# Side-chain edits in a minibinder against a Sulfuricurvum response regulator

The target is a response regulator from Sulfuricurvum sp.

Target sequence: MTKLILIVDDEQINREMIGSVLENAGYNVFKTGDARTAISTAMVYKEKICVILMDLVMPDNDGFLAITTIKSHRLTKLIPIMALTGSNDKKSVIKAMNAGADDYLTKPFDPDELISRVHVLCKISDFVKRWDVIAK

Starting minibinder sequence: SLIEEMRKTLIKLAKSNDPDEKAELAKEAMKLAKKMIREVKKSKDPDDKEEMKLLYEFLDDLADLVEELLSQ

The two are predicted to dock like this:
């Protein structure tokens, strides 16, 4: 089964570009435009989502709240979150990591680097989910 | 929890560009694996072949994953 990536970015052009890169690499994608929808989508599809890409260049700092909220919930906290940040935005990186993000990538990014990081995080995510089966 | 510690260790290993740091993180992952084995054997029947098969397959996959992350 193809792995599912949740993309959270308020700009349609960005969502479509990232989605196309990941789809061409063999992933399924779920695209959302805001933090509230991202949180509810993560809860509904928690068992299928292997990685969340959270754009921090969104209005009202909603990306940070979404990271904190997803990471505070028992059922979604183990889903890896990679923050997408603007260049030279070290304060946003620090804030995202403190909120619980697992990795980050600065814009503009190399599509091959995006795919490589998503691939690794998905493998770790799947590995972690298998432990729940063994440890029950 | 052990799985939360393992998850963090594997992510750190994946992000690291320092060979010495990678080696230490891989050792940490193997130490956590030993603790996870002990927890399963304490809570499960060690004579249950199906449960032990699942555990050993999980451990083989962990070793493969750690080796892959070390080669990056």
């Amino acid at each position: 089964m193809t792995k599912l990536i949740l993309i959270v970015d308020d700009e349609q052009i960005n969502r479509e570009m990232i989605g196309s890169v990941l789809e061409n690499a063999g992933y399924n994608v779920f695209k959302t435009g805001d933090a509230r929808t991202a949180i509810s989508t993560a809860m509904v599809y928690k068992e299928k989502i292997c990685v969340i890409l959270m754009d921090l260049v969104m209005p009202d700092n909603d990306g940070f709240l979404a990271i904190t909220t997803i990471k505070s919930h028992r059922l979604t906290k183990l889903i890896p979150i990679m923050a997408l940040t603007g260049s030279n935005d070290k304060k946003s990186v620090i804030k995202a990591m403190n909120a619980g993000a697992d990795d980050y990538l600065t814009k503009p990014f190399d599509p091959d680097e995006l795919i490589s990081r998503v691939h690794v995080l998905c493998k770790i995510s799947d590995f972690v989910k298998r432990w729940d089966v063994i440890a029950k | 929890s052990l799985i939360e510690e393992m998850r963090k260790t594997l992510i750190k290993l994946a992000k690291s560009n320092d060979p010495d740091e990678k080696a230490e993180l891989a050792k940490e992952a193997m130490k956590l694996a030993k603790k996870m084995i002990r927890e399963v054997k304490k809570s499960k029947d060690p004579d249950d072949k199906e449960e032990m098969k699942l555990l050993y397959e999980f451990l083989d996959d962990l070793a493969d994953l750690v080796e892959e992350l070390l080669s990056q």

All structures and outcomes described here reflect a computational prediction of the interface, and none is an experimental measurement.

## Variant 1: L54Q

The edit L54Q, in helix 3 of the binder, leaves predicted affinity about where it is in the starting design. Leucine only grazes target I134, and glutamine does the same. With so marginal a contact, there is probably little hydrophobic burial for a polar side chain to give up. L54 is retained.

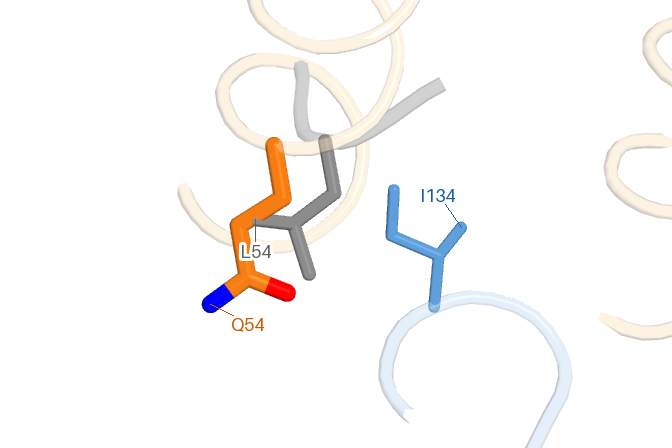
Binder edit L54Q beside target I134, with the old side chain in gray, the new one in orange and the target in blue. Each close-up shows one of several predicted models, with close polar atoms joined by dashes; the discussion ignores those that don't recur across predictions.

## Variant 2: E68D

Shortening an acidic side chain in binder helix 3 with E68D is expected neither to help nor to hurt. Glutamate lies against target K123 and forms a salt bridge with it, while aspartate keeps only the salt bridge. The surviving charge pair may be the useful part of this contact. The starting design remains the best so far.

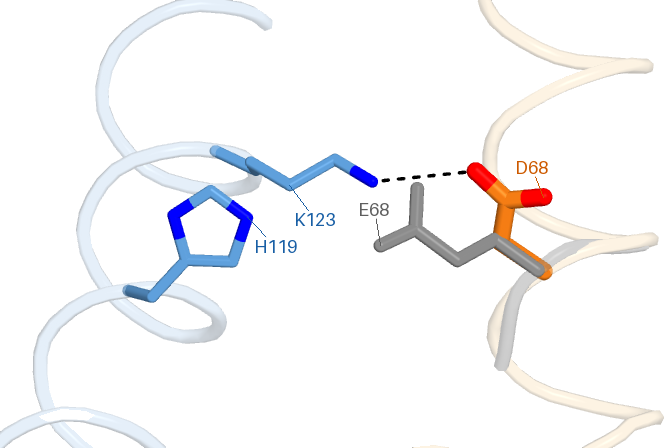
Binder edit E68D, shown with target H119 and K123.

## Variant 3: L10F

L10F places an aromatic ring in binder helix 1, and predicted binding is essentially unchanged. Phenylalanine meets the same target residues as leucine, I124 and F127. Contacts shift elsewhere: among other changes, binder E57 gains a salt bridge to target R130, while binder V40 loses touch with target W131. Gains and losses may offset each other, and the edit is not kept.

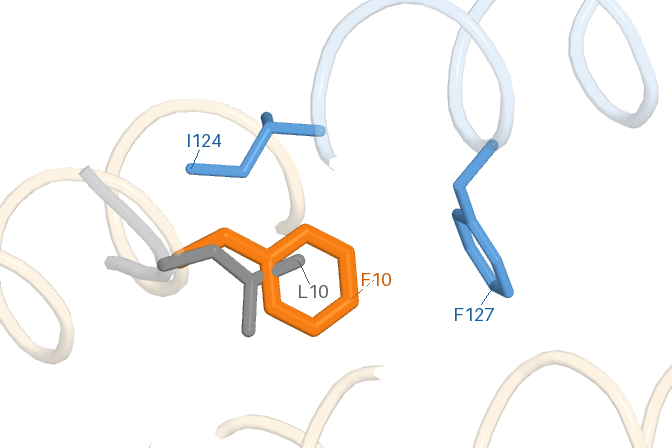
Binder edit L10F near target I124 and F127.

## Variant 4: R7Y

R7Y, in binder helix 1, is predicted to improve binding. The original arginine forms a salt bridge with target D102, hydrogen bonds to the backbone of target L78 and rests against target L78 and V128. However, it also holds a positive charge close to that of target K71.

Tyrosine gives up the salt bridge and the backbone bond, and instead hydrogen bonds to both K71 and D102. It stays against L78 and V128 and extends its packing to target P80, D102 and I124. A neutral hydroxyl can both donate and accept hydrogen bonds, which suits a site with opposite charges side by side. Relief of repulsion and broader packing plausibly both contribute, although this edit cannot separate them. The variant becomes the best design so far, and Y7 is carried forward.

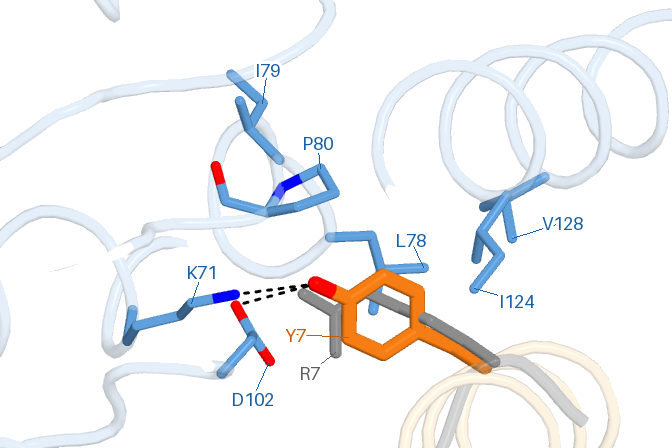
Binder edit R7Y among target K71, L78, P80, D102, I124 and V128.

## Variant 5: K15R

With K15R in binder helix 1, predicted affinity is similar to that of the Y7 design. Lysine hydrogen bonds to the backbone of target D102 and lies alongside target D103. Arginine stays beside D103 and forms a salt bridge with it, but loses the backbone bond. One polar interaction appears to replace another of similar value, so K15 stays.

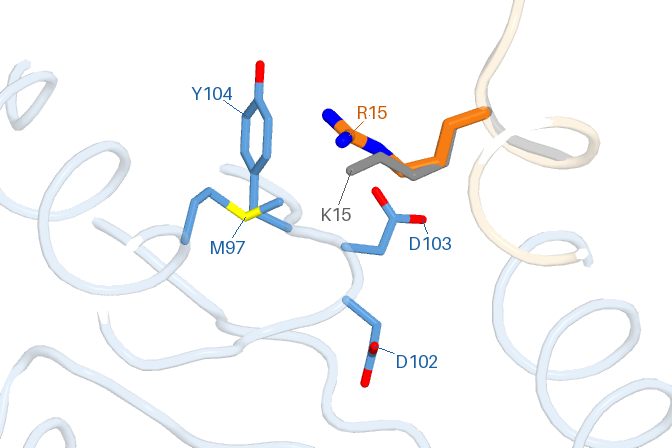
Binder edit K15R with target M97, D102, D103 and Y104.

## Variant 6: L10F

Made in the presence of binder Y7, the helix 1 edit L10F has no clear effect on predicted binding. Either side chain contacts target I124 and F127. Binder I3 and M36 now reach F127, while binder I11 loses I124 and binder L69 loses target V120. The larger ring seems to redistribute the hydrophobic packing without improving it, and leucine is retained.

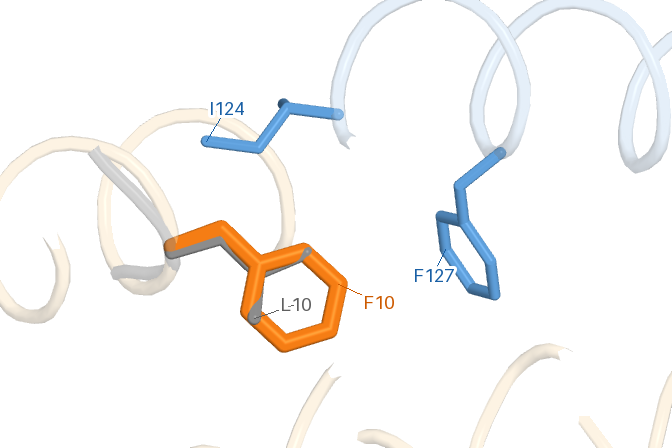
Old and new side chains of binder edit L10F beside target I124 and F127.

## Variant 7: I3L

The exchange of isomers I3L, near the start of binder helix 1, is predicted to be neutral. Both residues sit against target L78, V128 and W131. This nonpolar patch apparently accepts either branching pattern in a side chain of this size. The best design so far is unchanged.

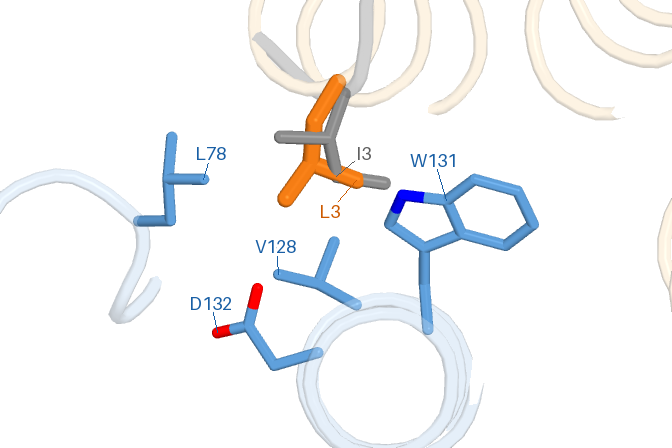
Binder edit I3L with target L78, V128, W131 and D132.

## Variant 8: E68D

Applied to helix 3 of the Y7 design, E68D makes little difference to predicted affinity. Here glutamate hydrogen bonds to target H119, in addition to its packing and salt bridge with target K123. Aspartate preserves only the salt bridge, which suggests that the extra contacts of the longer side chain add little. The edit is set aside.

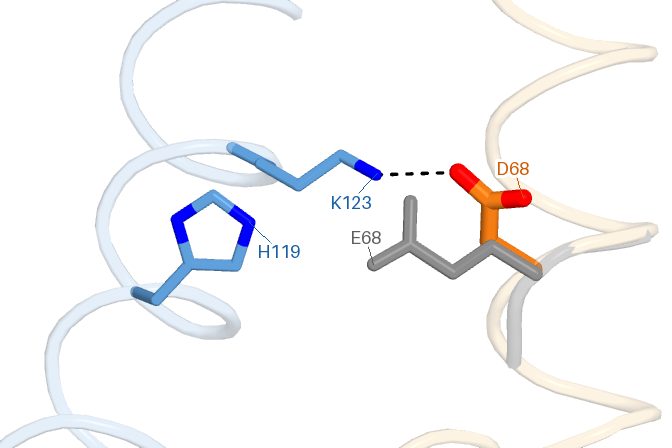
Target H119 and K123 around binder edit E68D.

## Variant 9: F58D

F58D replaces an aromatic residue in binder helix 3 with a small acidic one, and is expected to leave binding about the same. Phenylalanine lies against target F127, R130, W131 and I134. Aspartate still meets F127, R130 and I134, and exchanges the packing with W131 for a hydrogen bond to its backbone.

Elsewhere, binder M36 gains contact with F127 and binder V40 and L54 with I134, while binder L10 loses F127 and binder I11 loses target I124. Putting a charge against a largely hydrophobic surface is usually costly. The new contacts may compensate, but they do not fully explain the tolerance. F58 is kept.

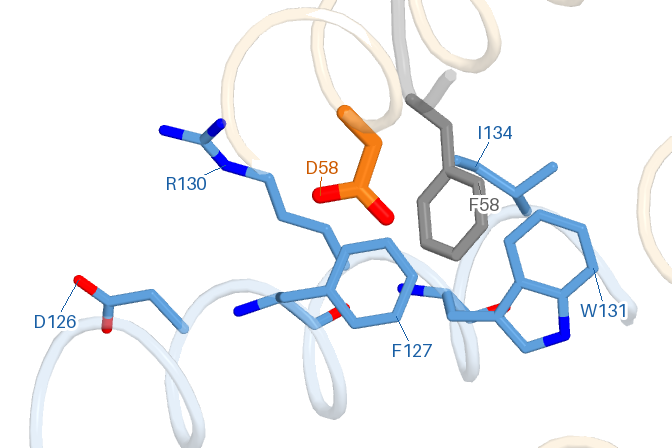
Binder edit F58D amid target D126, F127, R130, W131 and I134.

## Variant 10: L65F

Predicted affinity is higher with L65F, in binder helix 3, than in the best design so far. Leucine contacts target I124 and F127, and phenylalanine keeps both while also reaching target K123. Nearby, binder D61 gains contact with F127, although some contacts drop out, including binder L10 with F127 and binder Y7 with target V128.

A likely explanation is that the broad ring covers this face of the target helix more fully, since an isoleucine, a phenylalanine and the aliphatic stem of a lysine all offer nonpolar surface. F65 is carried forward together with Y7.

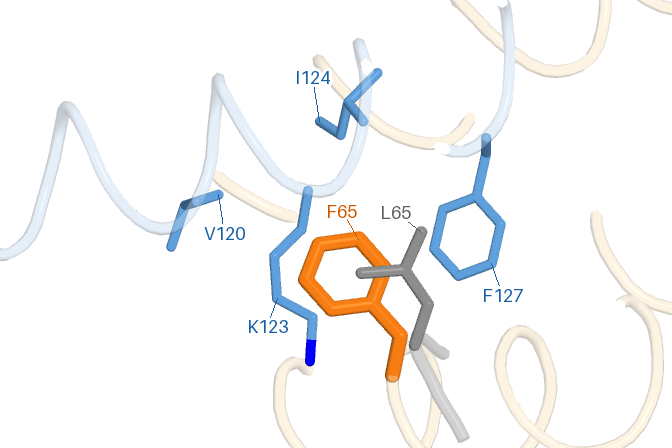
Binder edit L65F with target V120, K123, I124 and F127.

## Variant 11: I37V

I37V trims a side chain in binder helix 2, and predicted binding stays level with the Y7/F65 design. Neither residue makes a persistent contact with the target, so the lost methyl group probably matters little to the interface. I37 is retained.

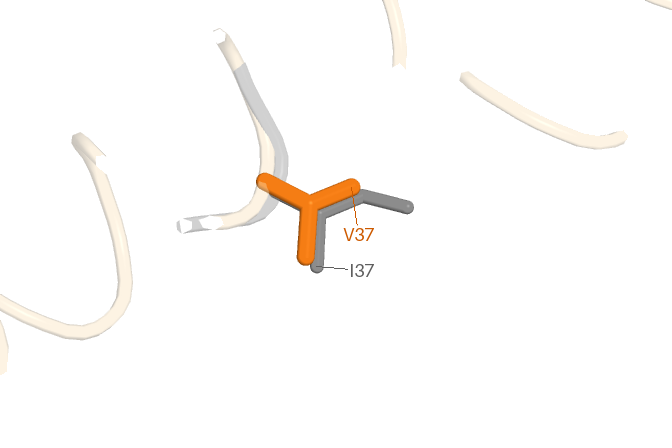
Binder edit I37V, with no target residue near enough to be drawn.

## Variant 12: L54Q

In helix 3 of the Y7/F65 design, L54Q is predicted neither to boost nor to diminish binding. As before, each side chain only brushes target I134. Binder Y7 regains contact with target V128, without evident benefit. Position 54 behaves like a tolerant rim position, and the edit is not adopted.

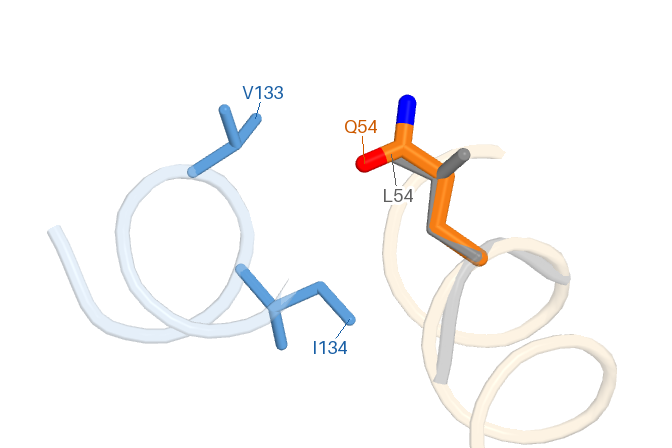
Binder edit L54Q next to target V133 and I134.

## Variant 13: E24R

Reversing a charge in binder helix 2 with E24R leaves predicted affinity much as it is. Neither glutamate nor arginine engages the target consistently, so the sign of the charge presumably counts for little here. The best design so far keeps E24.

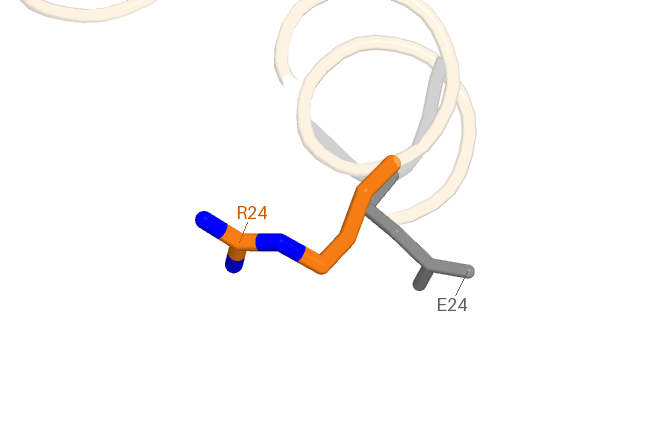
Binder edit E24R, too far from the target for any of its residues to appear.

## Variant 14: I3L

I3L, in helix 1 of the Y7/F65 design, is expected to have little effect on binding. Isoleucine here contacts target V128 and W131, and leucine adds target L78. Binder I37 also reaches W131, binder V40 reaches target A135, and binder K44 hydrogen bonds to the backbone of target I134. The contacts do not explain why these additions bring no predicted gain. I3 stays.

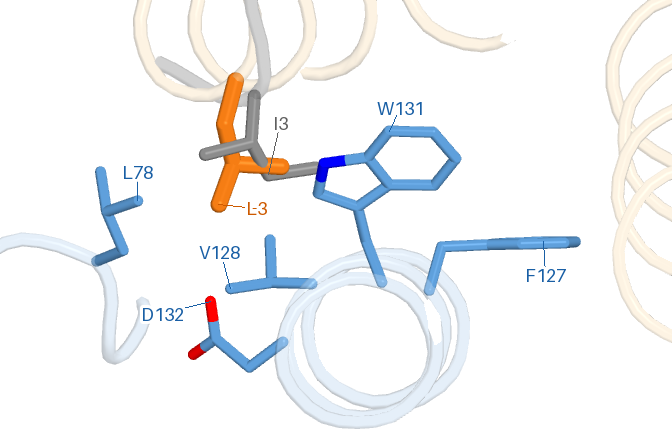
Binder edit I3L surrounded by target L78, F127, V128, W131 and D132.

## Variant 15: V40L

Enlarging a hydrophobic residue in binder helix 2 with V40L gives comparable predicted affinity. Valine rests against target W131 and I134, and leucine extends to target A135 as well. That added surface lies near the end of the target chain and may be too exposed to contribute much. The edit is not carried forward.

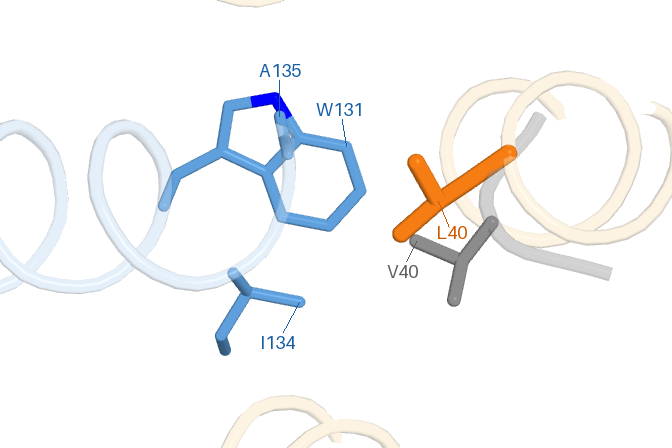
Binder edit V40L beside target W131, I134 and A135.

## Variant 16: K42S

K42S, in binder helix 2, is predicted neither to improve nor to impair binding. Lysine has no lasting partner on the target and serine finds none, which is consistent with a position outside the interface. K42 is retained.

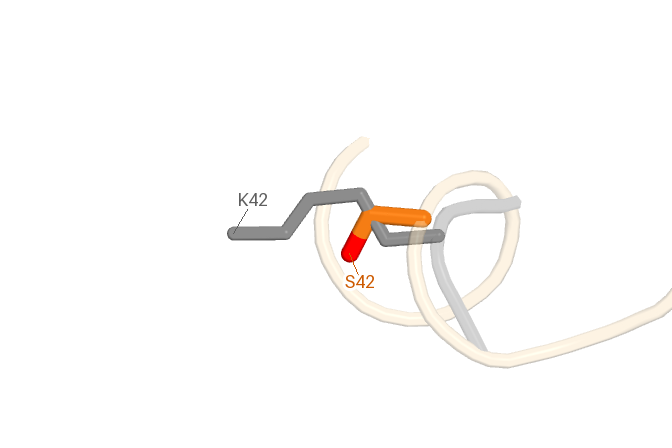
Binder edit K42S, with no target residue in drawing range.

## Variant 17: D61L

Predicted binding holds about steady when D61L makes a position in binder helix 3 nonpolar. Aspartate contacts target F127 and R130 and forms a salt bridge with the latter. Leucine touches both but cannot pair with the charge, while binder Y7 gains target V128 and binder F65 gains target V120. Hydrophobic contact may make up for the salt bridge, or the bridge may be worth little. D61 stays.

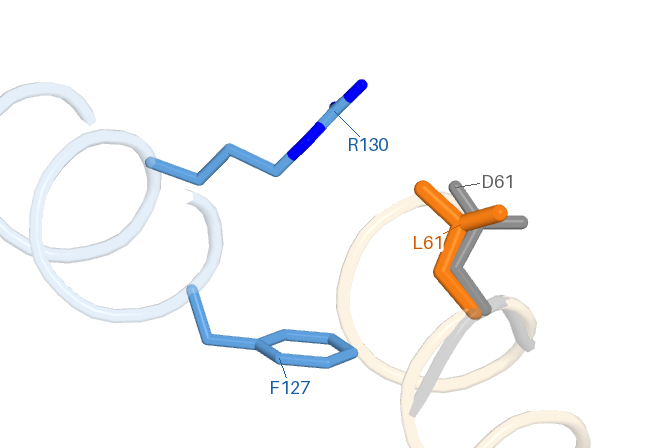
Binder edit D61L with target F127 and R130.

## Final design

The best design overall carries R7Y and L65F. Its predicted affinity is far higher than that of the starting design, and its interface is modelled with confidence.

Final sequence: SLIEEMYKTLIKLAKSNDPDEKAELAKEAMKLAKKMIREVKKSKDPDDKEEMKLLYEFLDDLADFVEELLSQ

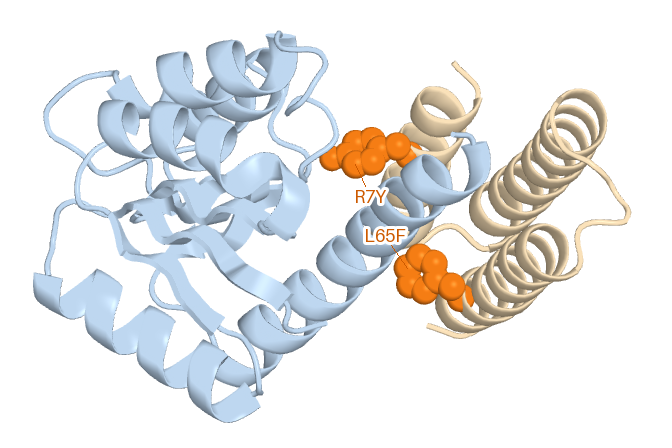
The whole final complex, with the target in pale blue, the binder in pale orange and the changed binder side chains Y7 and F65 as orange spheres.

## What the target wants from a binder

The predictions favor a binder that covers the nonpolar helical surface formed by target I124, F127, V128, W131 and I134. Binder I3, L10 and I11 in helix 1, M36 and V40 in helix 2, and F58, L62 and F65 in helix 3 supply this cover. At position 65, an aromatic ring spanning target K123, I124 and F127 is preferred to leucine. At position 7, which faces target K71 and D102, the preference is for tyrosine, an uncharged ring with a hydrogen-bonding tip.

Polar contacts complete the modelled interface: binder E4, D61 and E68 pair with target K77, R130 and K123, respectively, and binder K15 meets target D102 and D103. Those that are varied appear permissive. Either acid serves at 68, lysine or arginine at 15, and aspartate or leucine at 61. Even position 58, within the hydrophobic cover, tolerates aspartate.

No edit here is predicted to clearly impair binding, so the evidence on what to avoid is limited. The predictions argue against arginine beside target K71, even when it forms a salt bridge with D102. They also give no reason to add bulk at binder positions 10 or 40, or to expect gains from the peripheral positions 24, 37, 42 and 54. What they favor is a side chain matched in shape and charge to its patch of the target, as at binder positions 7 and 65.